User: A lone tryptophan sits in this binding site on a DUF4265 domain-containing protein from an unclassified Frigoribacterium. Here are the sequences.

Target: MRSFFRRGKASSRQSFAGGPEPFATEPYVRVRVRLERDDGWPPAESEGLWAQERAGGTYLLANTPFFAFGLSHGDLVRGAPDEDGVIWFIQRVQRGGSLTVRIITTDPGDPMEDVVAEFEPYGVSGESMERPRLLALDLPPGSDLASAKALLAAGVVSGRWHVEESDISEEWAAL

Starting 79-residue minibinder: SLSELYDKLEEVMKDLFAKSENGTFEIQIMQPGGDNPYIPKYSLILIGSDDEEFIELYVYSNDEDEFEKVVLEYIEELK

Modelled complex:
């Protein structure tokens, strides 16, 4: 278990919103992605992603983004630190092969872990965020894309969830 | 439950920052997928500010009961 707590006067806060990740000395670091907010969405100005440092100012993404668009687990990205040491995303330099599809479920009585479990037979895993009941699905190479896409489509038809295709392939699009 | 934990955090953050004209806050409770031992299974990012003060809290744990216990302790400290 690790925690970090800071409290202070607003006048002393310069770039602390998304400041250096408190655990950057671990094998993993945080790479932050600036988000373009529109009418209150997404509910944050930036998103921190876990990553492993690679050569030449590049970082290998180790989680599936909830808000950052067009990025997937396993992607290699370029990043650079600001004056406070926060590593900011610049661009993807190489696809890792995973796809990212996100859903927001409509029924609060439908536990998110049960929803994710329905995709698991197809090689899909998911990260969840309690509000707004957001699931970020990782579809790595070898996933049963046809079955996963069919399940997603069925849920849209039945009103069970809304779908966003954040990072997809030509193969996915043709299905 | 993590949903109940979110509601308690929201209540506290509303008390701290929602009365201020410029008060804002953000609560993220996340469960990363997969079996990567270096990525925490339970994560909280709690940020709030107004014209007077700011709060920044990060909690990471691999155990739900530990996570809830620690977050509840911070909730009591914030009151």
């Amino acid at each position: 278990m690790r925690s970090f707590f800071r409290r202070g006067k607003a006048s002393s806060r310069q770039s602390f919103a998304g400041g250096p990740e408190p655990f950057a000395t671990e094998p993993y670091v945080r790479v932050r992605v600036r988000l373009e907010r529109d009418d209150g969405w997404p509910p944050a100005e930036s998103e921190g992603l876990w990553a492993q440092e690679r050569a030449g100012g590049t970082y290998l993404l180790a989680n599936t983004p909830f808000f950052a668009f067009g990025l997937s687990h396993g992607d290699l990205v370029r990043g650079a630190p600001d004056e406070d040491g926060v590593i900011w995303f610049i661009q993807r330099v190489q696809r890792g092969g995973s796809l990212t599809v996100r859903i927001i479920t409509t029924d609060p009585g439908d536990p998110m872990e049960d929803v994710v479990a329905e995709f698991e037979p197809y090689g899909v895993s998911g990260e969840s965020m309690e509000r707004p009941r957001l699931l970020a699905l990782d579809l790595p190479p070898g996933s049963d894309l046809a079955s996963a896409k069919a399940l997603l489509a069925a849920g849209v038809v039945s009103g069970r969830w809304h779908v966003e295709e954040s990072d997809i392939s030509e193969e996915w699009a043709a299905l | 439950s993590l949903s109940e934990l979110y509601d308690k955090l929201e209540e506290v953050m509303k008390d701290l920052f929602a009365k201020s004209e410029n008060g804002t806050f953000e609560i993220q409770i996340m469960q990363p997928g997969g079996d990567n031992p270096y990525i925490p299974k339970y994560s909280l990012i709690l940020i709030g500010s107004d014209d007077e003060e700011f709060i920044e809290l990060y909690v990471y744990s691999n155990d739900e009961d530990e996570f809830e216990k620690v977050v509840l302790e911070y909730i009591e400290e914030l009151k």

How do they fit together?

Advisor: All structures and binding effects here are computed, not measured. The tryptophan, target W50, lies against binder I39 and P40. The binder's third strand pairs with the target's N-terminal strand, and its first strand with target S128 and E130. Each variant is compared with the reference, the best design so far.

User: How would you describe the impact of T24K/Q31R on binding?

Advisor: Positive, by prediction, so this becomes the reference. Binder T24 has no stable contact, whereas K24 lies against target F16 and forms a salt bridge with E45. Binder R31 keeps the backbone pairing with target S128 and trades a side-chain hydrogen bond there for a salt bridge with E113. Complementing these acidic residues probably helps, though neither substitution is isolated.

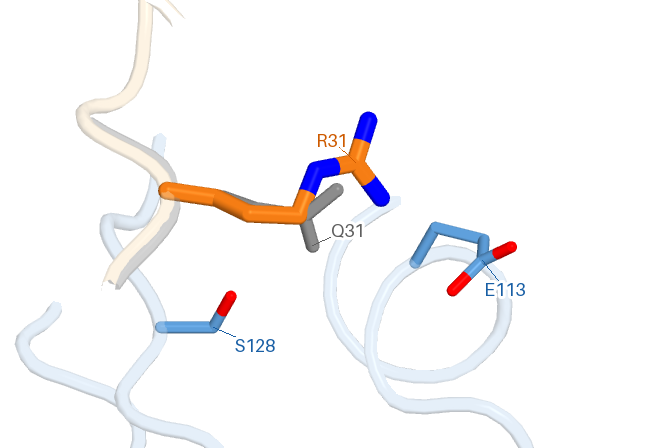
Q31R beside target E113 and S128, with the old side chain gray, the new one orange and target residues blue. In every panel, a dashed line is a polar contact in that particular model; the description keeps to bonds found in a majority of the models.

User: Tell me whether I55Q/Y74W affects how the binder binds the target.

Advisor: It seems to: predicted binding weakens. Binder Q55 leaves target R7 to hydrogen-bond with S3, F4 and F5, while the bulkier W74 loses tyrosine's hydrogen bond to target S3. The pose shifts, and binder K24, E26 and I47 come off target F16, which may outweigh the new bonds.

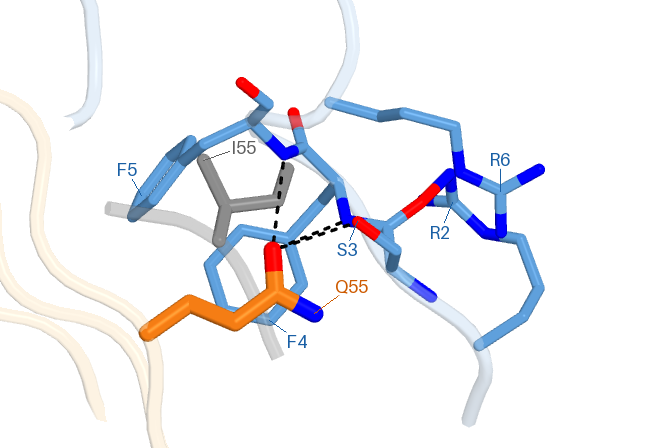
I55Q near target S3, F4 and F5, with the old binder laid onto the new pose.

User: Predict the outcome of S49A/Y58R on complex formation.

Advisor: It is predicted to be essentially unaffected, so the reference stays. Binder A49 loses serine's hydrogen bond to target R13. Binder R58 keeps its backbone pairing with target F4 and gains a salt bridge with E21, but approaches the like-charged target R30 and R32. These effects may cancel.

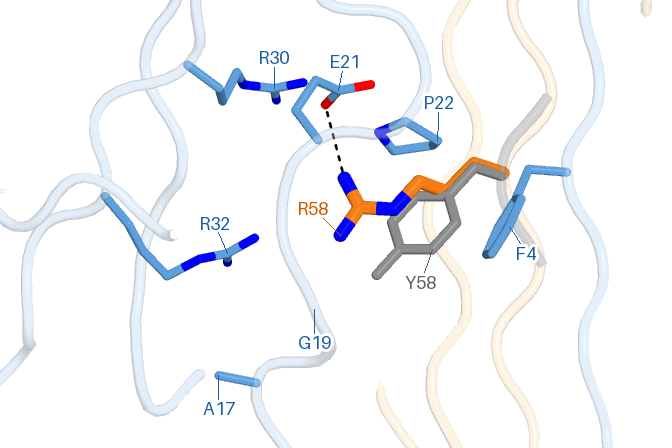
Y58R among target F4, E21, R30 and R32.

User: What impact does L57H/E77V have?

Advisor: Strongly negative, in the prediction. Binder H57 still touches target F5 and hydrogen-bonds to target S3, but binder Y74 loses its own hold on that serine. Binder V77 gives up only a marginal contact with F5. A polar ring may suit this greasy spot poorly, though valine's lower helix propensity could also matter.

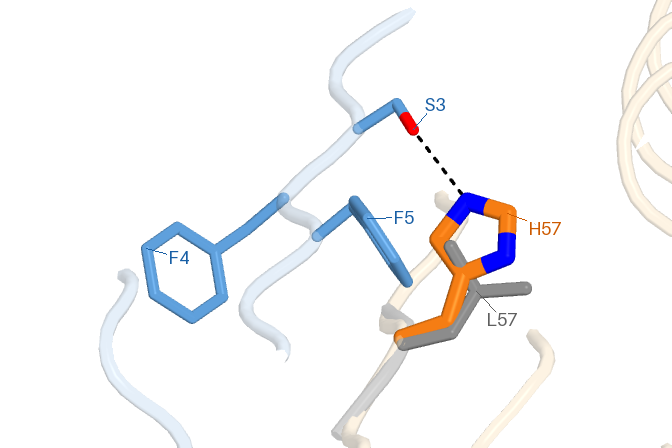
L57H beside target S3, F4 and F5.

User: Does G33F/Y58R affect binding?

Advisor: It isn't predicted to. Where glycine only grazes the target, binder F33 covers target V116, L135 and L137 and pairs with the G126 backbone. Binder R58 again meets both target E21 and the nearby arginines. Meanwhile binder R31 loses its bridge to target E113, and binder N36 leaves target Y28, perhaps offsetting the gains.

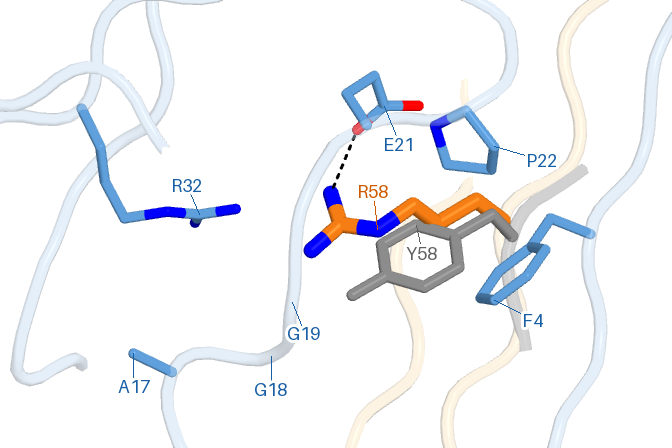
Y58R near target F4, E21, P22 and R32.

User: What do you predict for complex formation with L16F/P32E?

Advisor: Little change is expected. Binder F16 rests on target R7, which leucine hardly reaches. Binder E32 hydrogen-bonds to target N63 but puts a negative charge beside E127, so repulsion may offset the added contacts.

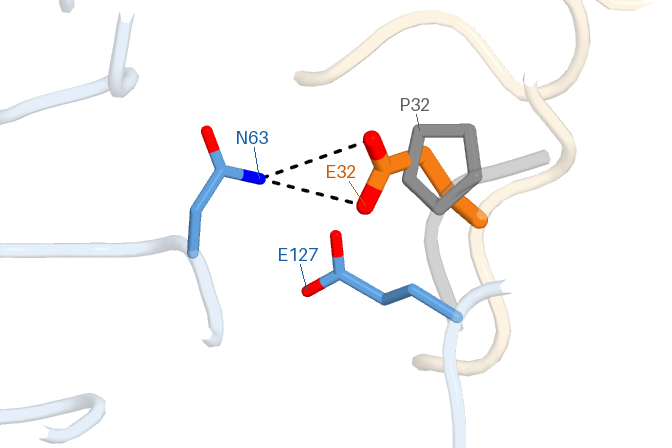
P32E with target N63 and E127.

User: How would you describe the impact of E26A/P40L?

Advisor: Negative, the modelling suggests. Binder A26 loses glutamate's contacts with target F16 and A44, and binder L40 loses proline's contact with target W50. Alanine is probably too short, and proline's rigid ring may hold the loop against the tryptophan.

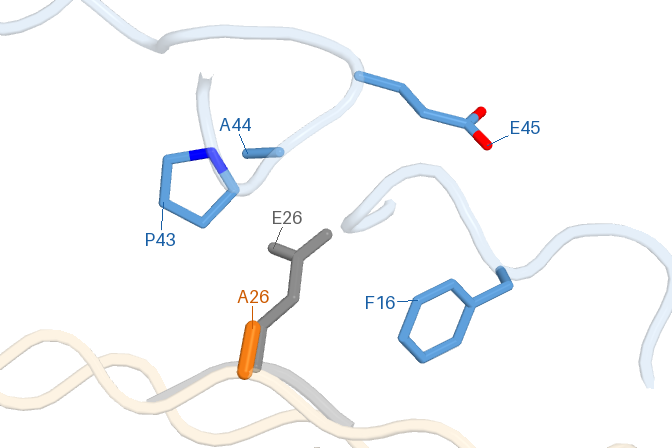
E26A near target F16 and A44.

User: Tell me whether I29F/E56Q affects binding.

Advisor: It seems to: computed binding is weaker. Binder F29 keeps isoleucine's contacts with target E130, although binder L2 loses touch with that residue. Binder Q56 reduces a salt bridge with target R6 to a neutral hydrogen bond, a plausible cost along this basic strand.

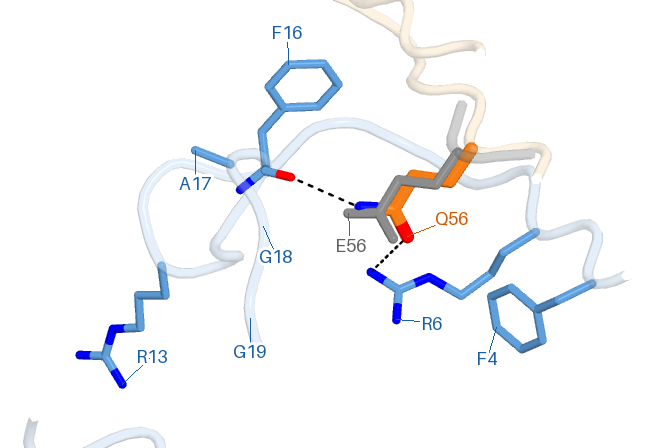
E56Q near target R6 and R13.

User: Predict the outcome of S3P/Y60F.

Advisor: Complex formation is predicted to be disfavoured. Binder P3 touches target E130 but loses serine's hydrogen bonds to R131. Binder F60 still contacts target R2 and F23, but lacks the hydroxyl that bonds to E21. Either polar loss could be responsible.

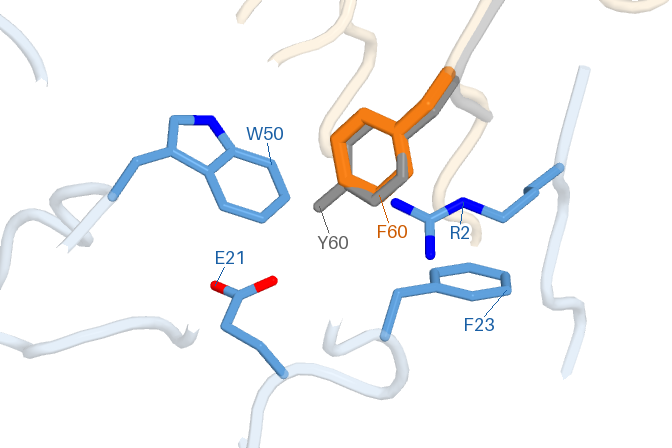
Y60F with target R2, E21 and F23.

User: And the impact of E52F/Y60H?

Advisor: Negative, by prediction. Binder F52 keeps glutamate's backbone bond to target A10 and adds no contact. Binder H60 stays against target F23 but makes no bond to E21. Both replacements for Y60 lose that bond, hinting that tyrosine's reach and hydroxyl matter.

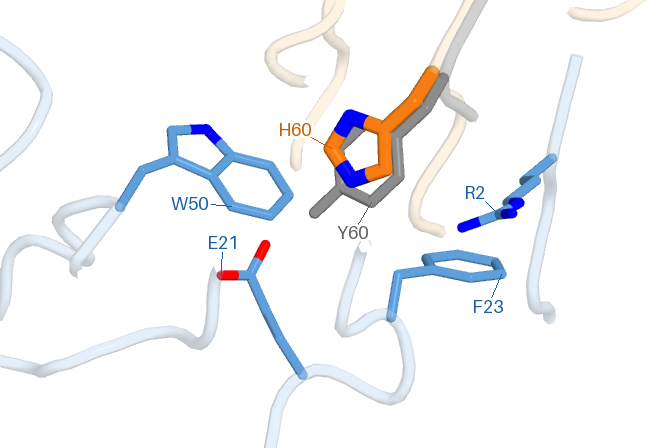
Y60H beside target E21 and F23.

User: Does L16F/L57F affect binding?

Advisor: Apparently so: modelled binding weakens. Binder F16 again reaches target R7, as it does in a neutral variant, so suspicion falls on binder F57. It touches target F5 as leucine does, but binder Y74 loses target S3, just as with H57. A ring here may crowd the tyrosine.

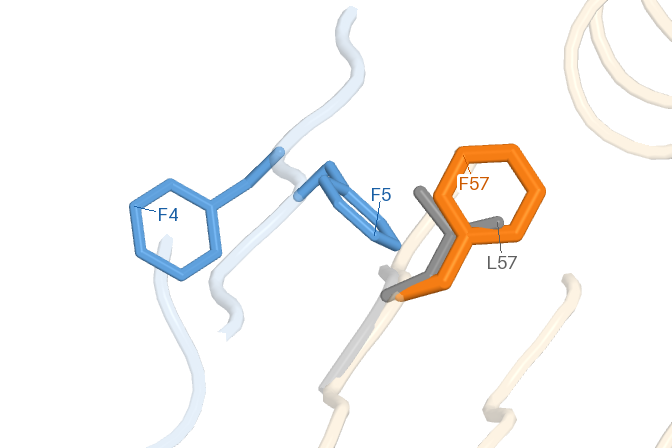
L57F next to target F4 and F5.

User: How does complex formation fare with S3V/I39P?

Advisor: It is predicted to be strongly disfavoured. Binder V3 loses serine's hydrogen bonds to target R131, and binder P39 exchanges isoleucine's contacts with target W50 and A62 for one with Y28. Weakening two patches together probably outweighs a new bridge from binder R31 to target E130.

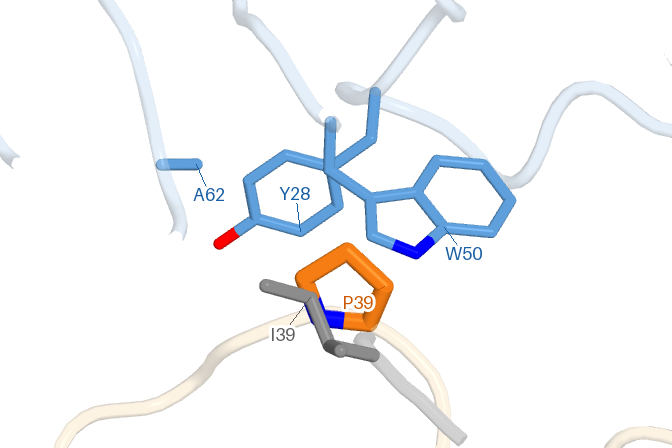
I39P with target Y28, W50 and A62.

User: How would you describe the impact of P32Y/G33F?

Advisor: Strongly positive, by prediction, making this the new reference. The original proline and glycine only skim the target. Binder Y32 now lies against target E127, while binder F33 covers E113, V116, G126 and E127 and forms backbone hydrogen bonds to S125 and G126. G33F brings no net gain alongside Y58R, so the benefit may depend on Y32 or on the pair.

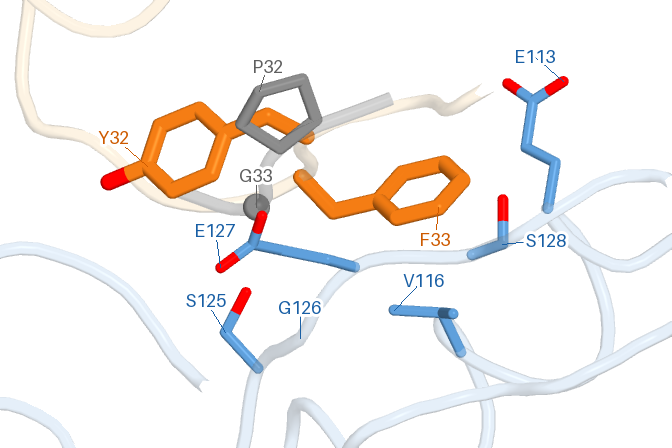
P32Y/G33F against target E113, V116, S125, G126 and E127.

User: Tell me whether Y32R/D51E affects binding.

Advisor: It seems to: predicted binding weakens. Binder R32 still touches target E127 but forms no salt bridge, and binder E51, like aspartate, only brushes target A10. Binder F33 loses its bond to target S125, I39 leaves target N63, and Y60 leaves target W50. Tyrosine may seat the neighbouring loop better than flexible arginine.

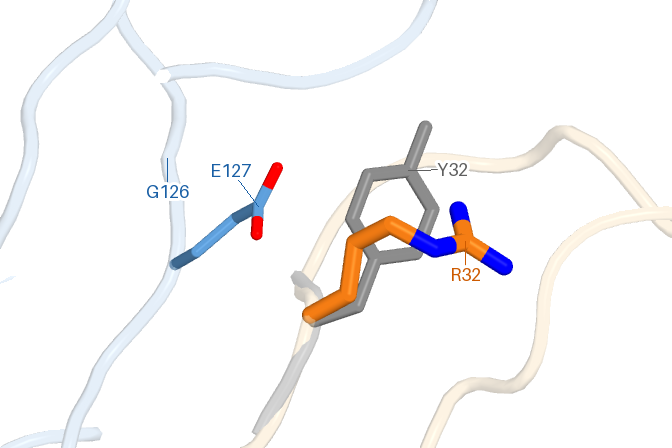
Y32R beside target G126 and E127.

User: Predict the outcome of Y58H/V59L.

Advisor: Complex formation is predicted to stay about the same, so neither substitution is kept. Binder H58 retains tyrosine's contacts with target F4 and P22 but loses E21. Binder L59 reaches target M1 and S3 better than valine, while binder I39 loses target A62 and N63. These exchanges may balance.

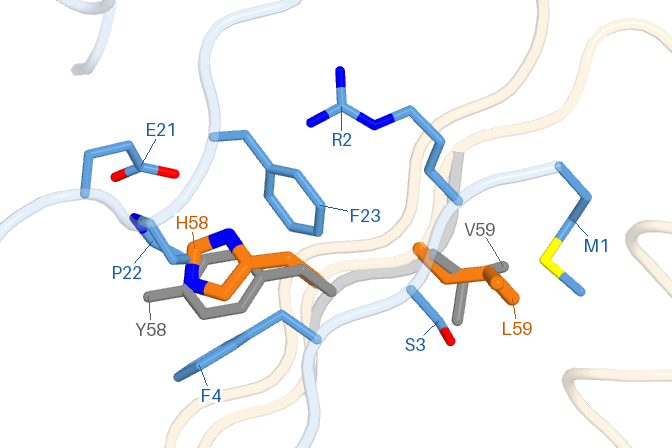
Y58H/V59L near target M1, S3, F4, E21 and P22.

User: Which design is best overall?

Advisor: The one carrying T24K/Q31R/P32Y/G33F, predicted to bind far better than the start, with a confidently modelled interface.

Final sequence: SLSELYDKLEEVMKDLFAKSENGKFEIQIMRYFGDNPYIPKYSLILIGSDDEEFIELYVYSNDEDEFEKVVLEYIEELK

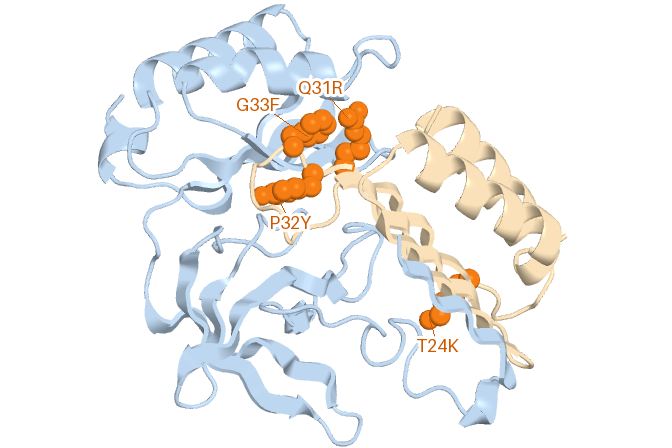
The final complex, with the target pale blue, the binder pale orange and side chains that differ from the start as orange spheres.

User: What does this target want from a binder?

Advisor: The predictions favour backbone pairing along both the target's N-terminal strand and its G126 to E130 stretch. Because the substitutions come in pairs, individual side-chain preferences are inferences.

For charge, they favour binder K24 and R31 facing target E45 and E113, and binder E56 facing target R6. For packing, they favour aromatics at binder 32 and 33 over target E127 and V116, binder I39 and P40 on target W50, binder L57 on target F5, and enough length at binder 26 to reach target F16. Hydroxyls appear useful at binder S3, Y60 and Y74, bonding to target R131, E21 and S3 respectively.

Binder position 58 seems tolerant. The predictions argue against rings at binder 57, proline at 39, and removing those hydroxyls, and a new salt bridge may gain little when like charges sit beside it.